# Designing an antibody Fv against a Bacillota XRE family transcriptional regulator

Target sequence: MLGTRIAALRREAGLSQAELAQRLQVSPSALGMYEQERREPSMQTLVKLSRELGVTTDYLLTGTPAEKERAELEEMLLGRIRAADQRLEQRRERPFSREELAVLFAAMLMEE

Starting Fv, numbered sequentially along each chain: VH: QVQLKQSGAELVRPGASVKLSCKASGYTSTNLIINWLKKRPGQGLEWIARINVDSGVLYYNENFKDKATLTAEKSSSNVYMQLSSLTSEDSAVYFCARLDHVGGPHETTILDVWGTGTTVTVSS VL: DIVMTQSQKFMSTSGGDRVSITCKTSQNVSNYVAWFQQKPGQSPKLLIYSASTRYTGVSDRFTGSGSGTEFIFTISYAQSEDLADYFCHQNSQLPLTFGAGTKLELK

This is the structural model for those sequences.
């Protein structure tokens, strides 16, 4: 969950709750609530968290490393392409690049 | 018991570099976090930087960003600090210290285990 | 950077007396102050953290108090083994900063 990832990353960085709260410009009590999952940070605070803790916002929200998430998204998109055009698909041997995924998403959105 | 063993005294020339080591032993938890600190006579300790030996996460004091470089060997639990472009201002005792998290209303940190220090003397 | 000021560089004791050492901070650090003891040729030893919490194994002769910008470290009955340098430290924000120390000497 988001709160436990924040706490784990903060401890990895050697930061007290006070030190991280100061860098986020929030109170230590608010940070404590985020870590206990009693309160969600704003999108602005989430961006600051990603910068301060050296991770992507996607990792904070999902817990999945970007490369693994891209590979899973690629497999999902291939499955949808196969379902829409049942004669077409061969499995790809390598993950799609960011640009290739953007093209696939655009193609899927325009199919209607 | 966690113990930190530091490398021996160094006598070095101005302009050279030196690499100090700090070896941790006796710990059983993950997230071994080591800080480096500088002590000169008549002055307070100066915090240089910290490294998480397991993850490689680093924080530097801005004042030491161009002076010190921290690295770690996870397999041997060794932490290294390289000091570059040495001057007489770098003559000091350098300590490594373990950071630990302690509970309370808000989780904080302590520097509870210290190495014995490494004296660096920059000759003239 | 938060400046930690110990205005007394030296203090004297005759033994058995109460000794108090003051640390002032340039900014509010709430209770995020620790106190260390360092004897000549030795590494620092943590005594107090969070302004007033004794670290494990530390004698109850050592106490800490204060919050915000002024902190006091007290030895209730000074003994010969307490002759050392004592310094404060803050971990409210990075960079970590330290006082220059107060040396407790025999009178």
């Amino acid at each position: 969950m988001l709160g436990t990832r924040i706490a784990a990353l903060r401890r990895e960085a050697g930061l007290s709750q006070a030190e991280l709260a100061q860098r986020l410009q929030v109170s230590p009590s608010a940070l404590g609530m985020y870590e206990q999952e009693r309160r969600e940070p704003s999108m602005q605070t989430l961006v600051k968290l990603s910068r301060e803790l050296g991770v992507t916002t996607d990792y904070l929200l999902t817990g999945t490393p970007a490369e693994k998430e891209r590979a899973e998204l690629e497999e999902m998109l291939l499955g949808r392409i196969r379902a829409a055009d049942q004669r077409l698909e061969q499995r790809r041997e390598r993950p799609f690049s960011r640009e290739e995924l953007a093209v696939l998403f655009a193609a899927m959105l325009m199919e209607e | 018991q966690v113990q930190l063993k530091q490398s021996g005294a160094e006598l070095v020339r101005p302009g050279a570099s030196v690499k100090l080591s700090c070896k941790a032993s006796g710990y059983t938890s993950t997230n071994l976090i080591i800080n480096w600190l500088k002590k000169r006579p008549g002055q307070g300790l100066e915090w240089i930087a910290r490294i998480n030996v397991d993850s490689g996460v680093l924080y530097y004091n801005e004042n030491f960003k161009d002076k010190a470089t921290l690295t770690a060997e996870k397999s041997s639990s060794n932490v290294y600090m390289q000091l570059s472009s040495l001057t007489s201002e770098d003559s000091a005792v350098y300590f490594c210290a373990r950071l630990d998290h302690v509970g309370g209303p808000h989780e904080t940190t302590i520097l509870d285990v210290w190495g014995t220090g490494t004296t660096v003397t920059v000759s003239s | 950077d938060i400046v930690m000021t110990q205005s007394q560089k030296f203090m004297s004791t005759s033994g058995g007396d109460r000794v108090s050492i003051t640390c002032k901070t340039s900014q509010n650090v709430s209770n995020y102050v620790a106190w260390f003891q360092q004897k000549p040729g030795q590494s620092p030893k943590l005594l107090i953290y969070s302004a007033s919490t004794r670290y494990t194994g530390v004698s109850d002769r050592f106490t800490g108090s204060g919050s915000g910008t002024e902190f006091i470290f007290t030895i209730s009955y000074a003994q010969s083994e307490d002759l050392a340098d004592y310094f404060c430290h803050q971990n409210s924000q990075l960079p970590l900063t330290f006082g220059a120390g107060t040396k407790l000497e025999l009178k």

All structures and mutation effects here come from computational prediction, not measurement.

## Light-chain S92Q

Does light-chain S92Q help, hurt or make no difference? It is predicted to be about neutral, so the starting design remains the running best.

In CDR-L3, serine and glutamine alike only graze target A18, E19 and Q22. Elsewhere, heavy-chain I33 gains contact with target G14 and heavy-chain R50 forms a salt bridge with target E19, without evident benefit.

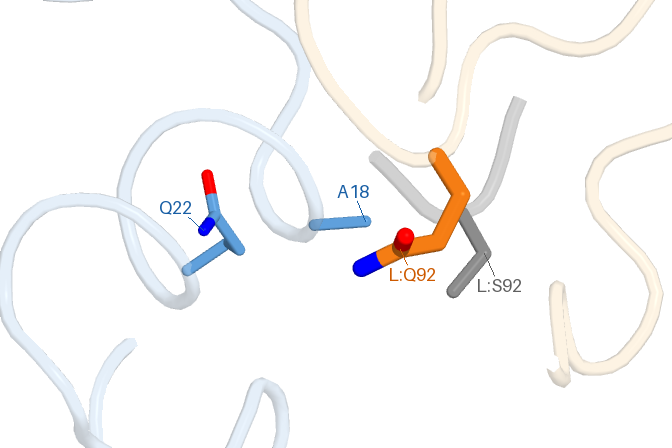
Light-chain S92Q beside target A18 and Q22, with the old side chain gray, the new one orange and target residues blue. Here and below, any dashes link polar atoms that lie close in one sampled model; the text counts only contacts that most of the models share.

## Heavy-chain T109R

Would heavy-chain T109R strengthen the grip on the target? No, predicted binding is far weaker, and threonine stays.

This CDR-H3 threonine rests against target loop residue S16. With arginine, the model finds no reliable binding arrangement, perhaps because the long, charged side chain cannot fit there.

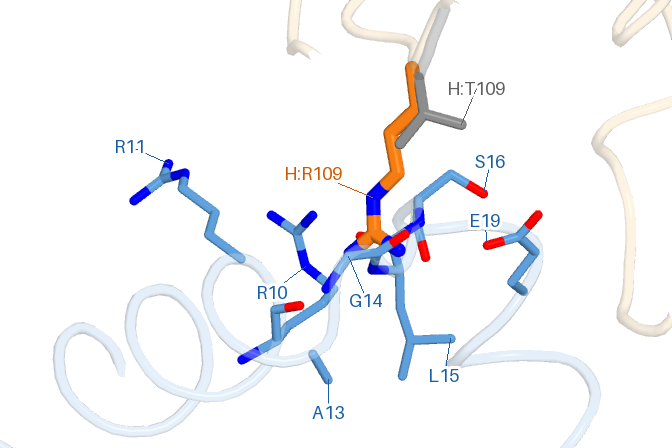
Heavy-chain T109R overlaid on the earlier pose, near target G14, L15, S16 and E19.

## Heavy-chain S55A

How should heavy-chain S55A rank against the running best? The two are roughly level in predicted binding, so serine is retained.

In CDR-H2, serine brushes target E12, whereas alanine packs against it. Either small side chain seems acceptable.

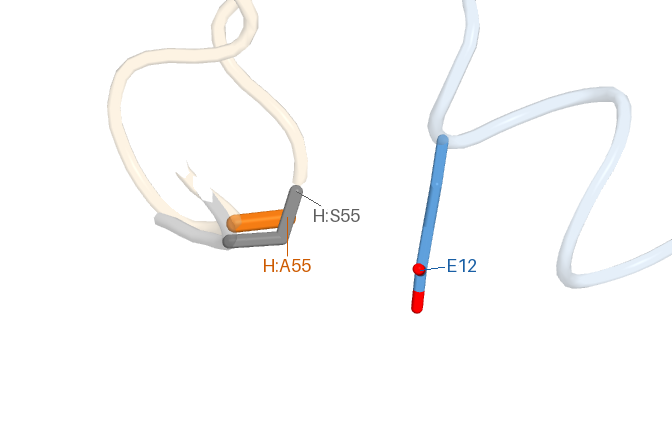
Heavy-chain S55A beside target E12.

## Heavy-chain Y59L

Is heavy-chain Y59L helpful, harmful or neutral? It helps predicted binding, and this variant becomes the running best.

The CDR-H2 tyrosine lies against target A13 and hydrogen-bonds to the backbone of target E52. Leucine trades these contacts for hydrophobic packing with target L15, while heavy-chain R50 gains a hydrogen bond to the target A13 backbone. The smaller side chain may let the Fv settle better around the target loop.

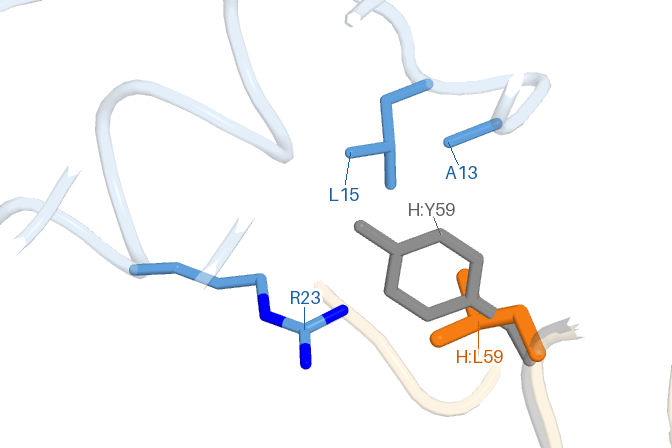
Heavy-chain Y59L near target A13, L15 and R23, with the old binder overlaid on the new pose.

## Heavy-chain R50Q

Would heavy-chain R50Q tighten binding? No, the predicted grip weakens sharply, so arginine stays.

From CDR-H2, arginine hydrogen-bonds to the backbone of target A13 and G14 and packs against that glycine. Glutamine is shorter and uncharged, probably a poorer partner for backbone carbonyls, and the modelled complex becomes uncertain.

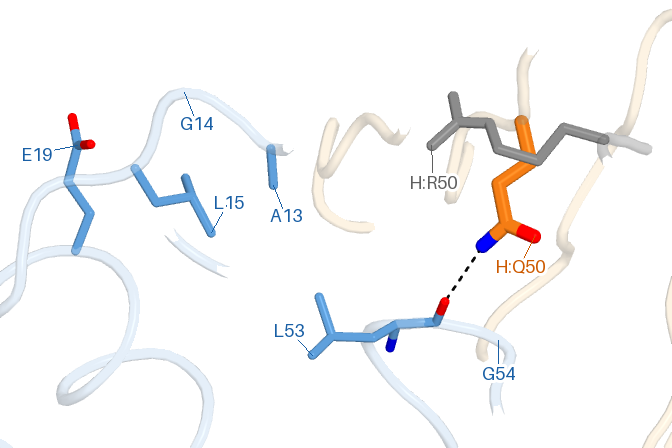
Heavy-chain R50Q near target A13, G14, L15 and E19.

## Heavy-chain R50N

Where does heavy-chain R50N stand against the running best? It falls far below in predicted binding and is dropped.

Asparagine hydrogen-bonds to target Q22 in place of arginine's contacts with target A13 and G14, and heavy-chain H106 loses touch with target S29. A hydrogen bond elsewhere apparently cannot replace the backbone anchor.

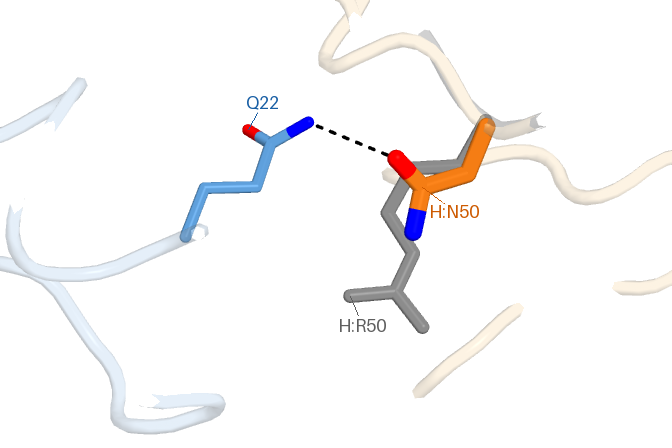
Heavy-chain R50N beside target Q22, with the old binder overlaid on the new pose.

## Heavy-chain E107Q

Does heavy-chain E107Q help, hurt or change little? It hurts predicted binding, so glutamate remains.

This CDR-H3 glutamate forms salt bridges with target R10 and R11, and both packs and hydrogen-bonds with target Q17. Glutamine keeps the packing and backbone pairing with target Q17 and hydrogen-bonds to target R10, but loses both salt bridges. Nearby, heavy-chain H101 shifts its hydrogen bond from target L15 to R11, and heavy-chain S55 engages target E12. Since the shape hardly changes, the missing charge is the likely cost.

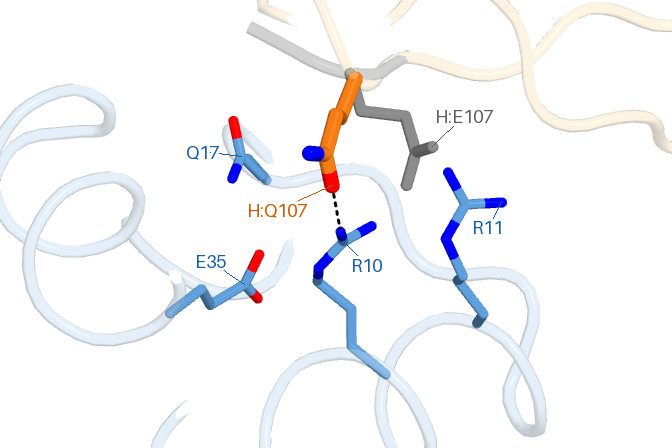
Heavy-chain E107Q among target R10, R11, Q17 and E35.

## Heavy-chain H101F and light-chain L96W

Would heavy-chain H101F with light-chain L96W strengthen the grip? Yes, predicted binding improves, and both mutations enter the running best.

In CDR-H3, phenylalanine keeps histidine's packing with target R11 and G14, and exchanges a hydrogen bond to the target L15 backbone for packing against that residue. In CDR-L3, leucine scarcely reaches target E19, whereas tryptophan hydrogen-bonds to it, presumably through the ring NH. Light-chain L94 loses contact with target L15. Because the mutations arrive together, neither can be credited alone.

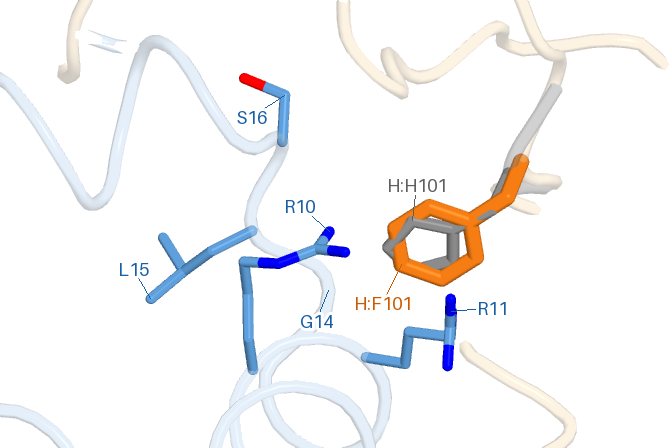
Heavy-chain H101F near target R10, R11, G14, L15 and S16.

## Heavy-chain E107M

How should heavy-chain E107M rank against the running best? It ranks far lower in predicted binding and is set aside.

No dependable complex emerges. Methionine offers target R10 and R11 neither glutamate's charge nor glutamine's good hydrogen-bond acceptor, which may explain the steeper loss.

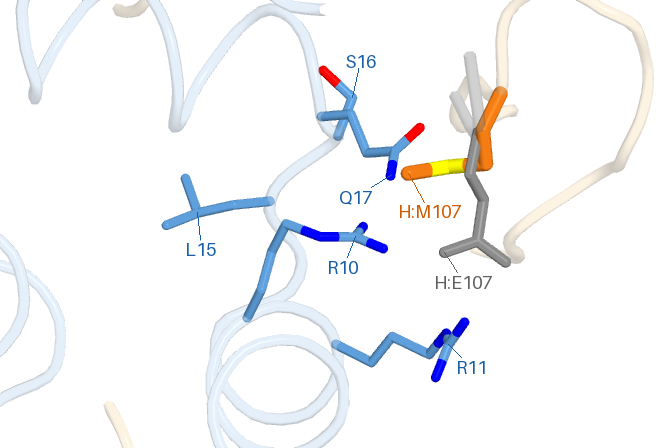
Heavy-chain E107M overlaid on the earlier pose, near target R10, R11 and Q17.

## Heavy-chain R50M and light-chain S92Y

Is heavy-chain R50M with light-chain S92Y helpful, harmful or neutral? The pair greatly harms predicted binding, and neither mutation is kept.

The model cannot place this variant with confidence. Methionine cannot donate arginine's hydrogen bonds to target A13 and G14, while tyrosine adds bulk where serine only skims target A18 and E19. Earlier results make the lost arginine the likelier cause, but the effects are not separated.

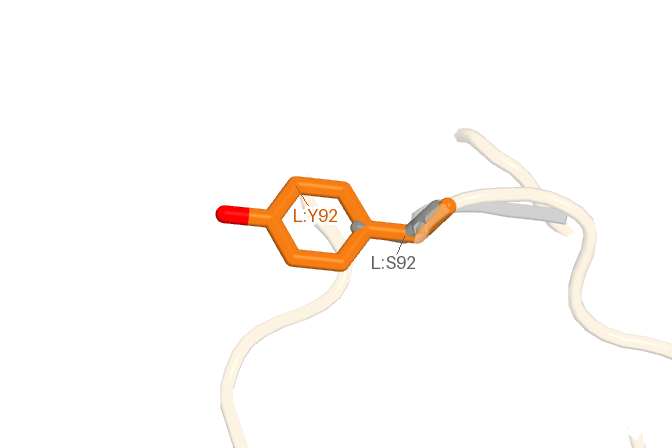
Light-chain S92Y overlaid on the earlier pose, with no target residue close enough to draw.

## Heavy-chain G103P

Would heavy-chain G103P improve the hold on the target? Yes, predicted binding strengthens, making this variant the running best.

Neither residue touches the target consistently, so contacts do not explain the gain. Proline restricts backbone motion and may steady CDR-H3 between heavy-chain F101 and E107.

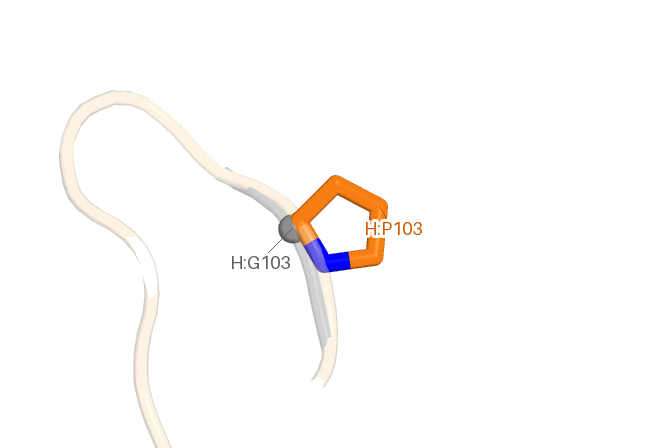
Heavy-chain G103P, with no target residue close enough to draw.

## Heavy-chain T109N

Where does heavy-chain T109N rank against the running best? It is about level in predicted binding, so threonine stays.

Asparagine replaces packing against target S16 with hydrogen bonds to target E19 and the G14 backbone. Heavy-chain L59 and F101 also pack against target L15, and light-chain Q93 hydrogen-bonds to target Q22. These gains may merely offset the lost packing and displaced water. Unlike arginine, a compact neutral residue seems to fit.

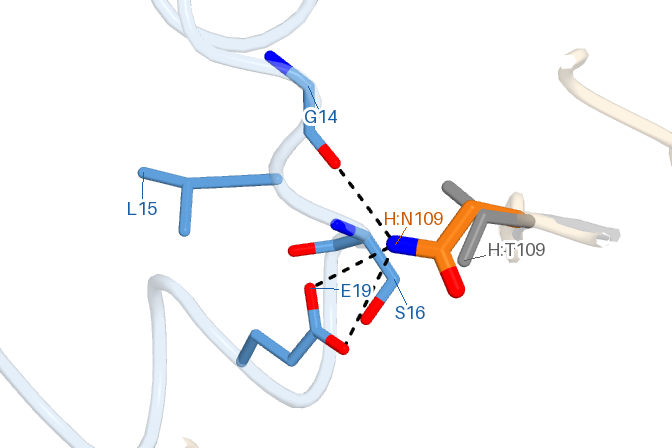
Heavy-chain T109N beside target G14, L15, S16 and E19.

## Heavy-chain E107Y

Does heavy-chain E107Y help, hurt or leave things unchanged? It hurts predicted binding severely and is discarded.

Tyrosine puts a bulky, uncharged ring where glutamate bridges target R10 and R11, and no trustworthy pose results. Every replacement tried here removes the charge and fares worse, with the similarly shaped glutamine losing least.

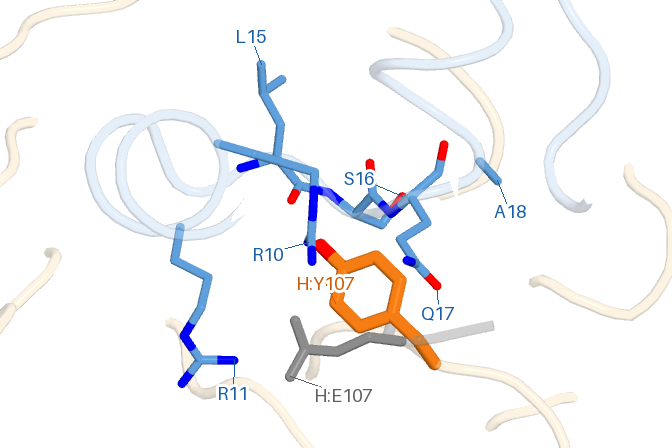
Heavy-chain E107Y overlaid on the earlier pose, near target R10, R11, Q17 and A18.

## Heavy-chain L99K

Would heavy-chain L99K strengthen the grip? No, predicted binding is much weaker, and leucine stays.

The CDR-H3 leucine packs against target G14. Lysine keeps that contact, hydrogen-bonds to the same residue's backbone and forms a salt bridge with target E19. Heavy-chain F101 and light-chain W96 also gain packing with target L15 and E19, respectively. These contacts do not explain the loss, though burying a charge may cost more than they repay.

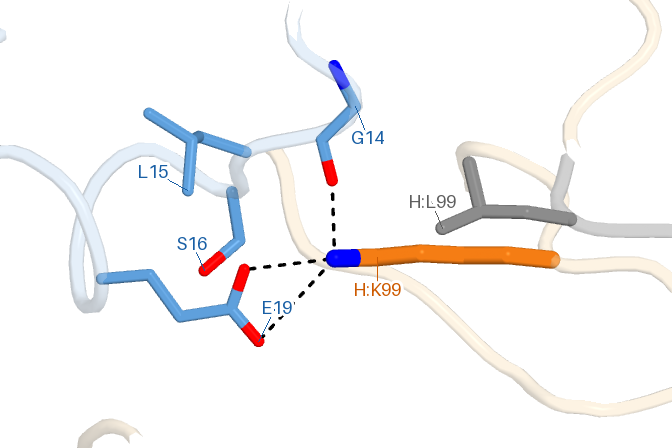
Heavy-chain L99K beside target G14, L15, S16 and E19.

## What this target wants from a binder

The best design carries heavy-chain Y59L, H101F and G103P with light-chain L96W. Its interface is modelled with confidence, and its predicted binding is far better than the starting design's.

Final sequence: VH: QVQLKQSGAELVRPGASVKLSCKASGYTSTNLIINWLKKRPGQGLEWIARINVDSGVLLYNENFKDKATLTAEKSSSNVYMQLSSLTSEDSAVYFCARLDFVPGPHETTILDVWGTGTTVTVSS VL: DIVMTQSQKFMSTSGGDRVSITCKTSQNVSNYVAWFQQKPGQSPKLLIYSASTRYTGVSDRFTGSGSGTEFIFTISYAQSEDLADYFCHQNSQLPWTFGAGTKLELK

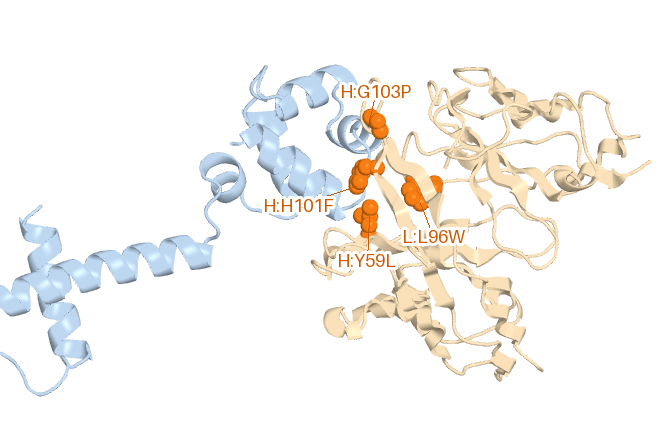
The final complex, with the target pale blue, the binder pale orange and side chains that differ from the start as orange spheres.

The predictions favor a binder that grips the target's G14–S16 loop and flanking helices through two charged anchors. Heavy-chain position 50 needs arginine's long reach and hydrogen-bond donors for the target A13 and G14 backbone. Heavy-chain position 107 needs glutamate's negative charge for target R10 and R11.

Around them, the predictions favor heavy-chain leucines at 59 and 99, proline at 103, and a compact neutral residue at 109. They also favor heavy-chain F101 against target R11 and G14 together with light-chain W96 hydrogen-bonding to target E19, a combination tested only as a pair. Heavy-chain 55 tolerates alanine, and light-chain 92 tolerates glutamine.

They argue against neutralizing either anchor or placing long, positive side chains at heavy-chain 99 or 109, even where a new salt bridge can form.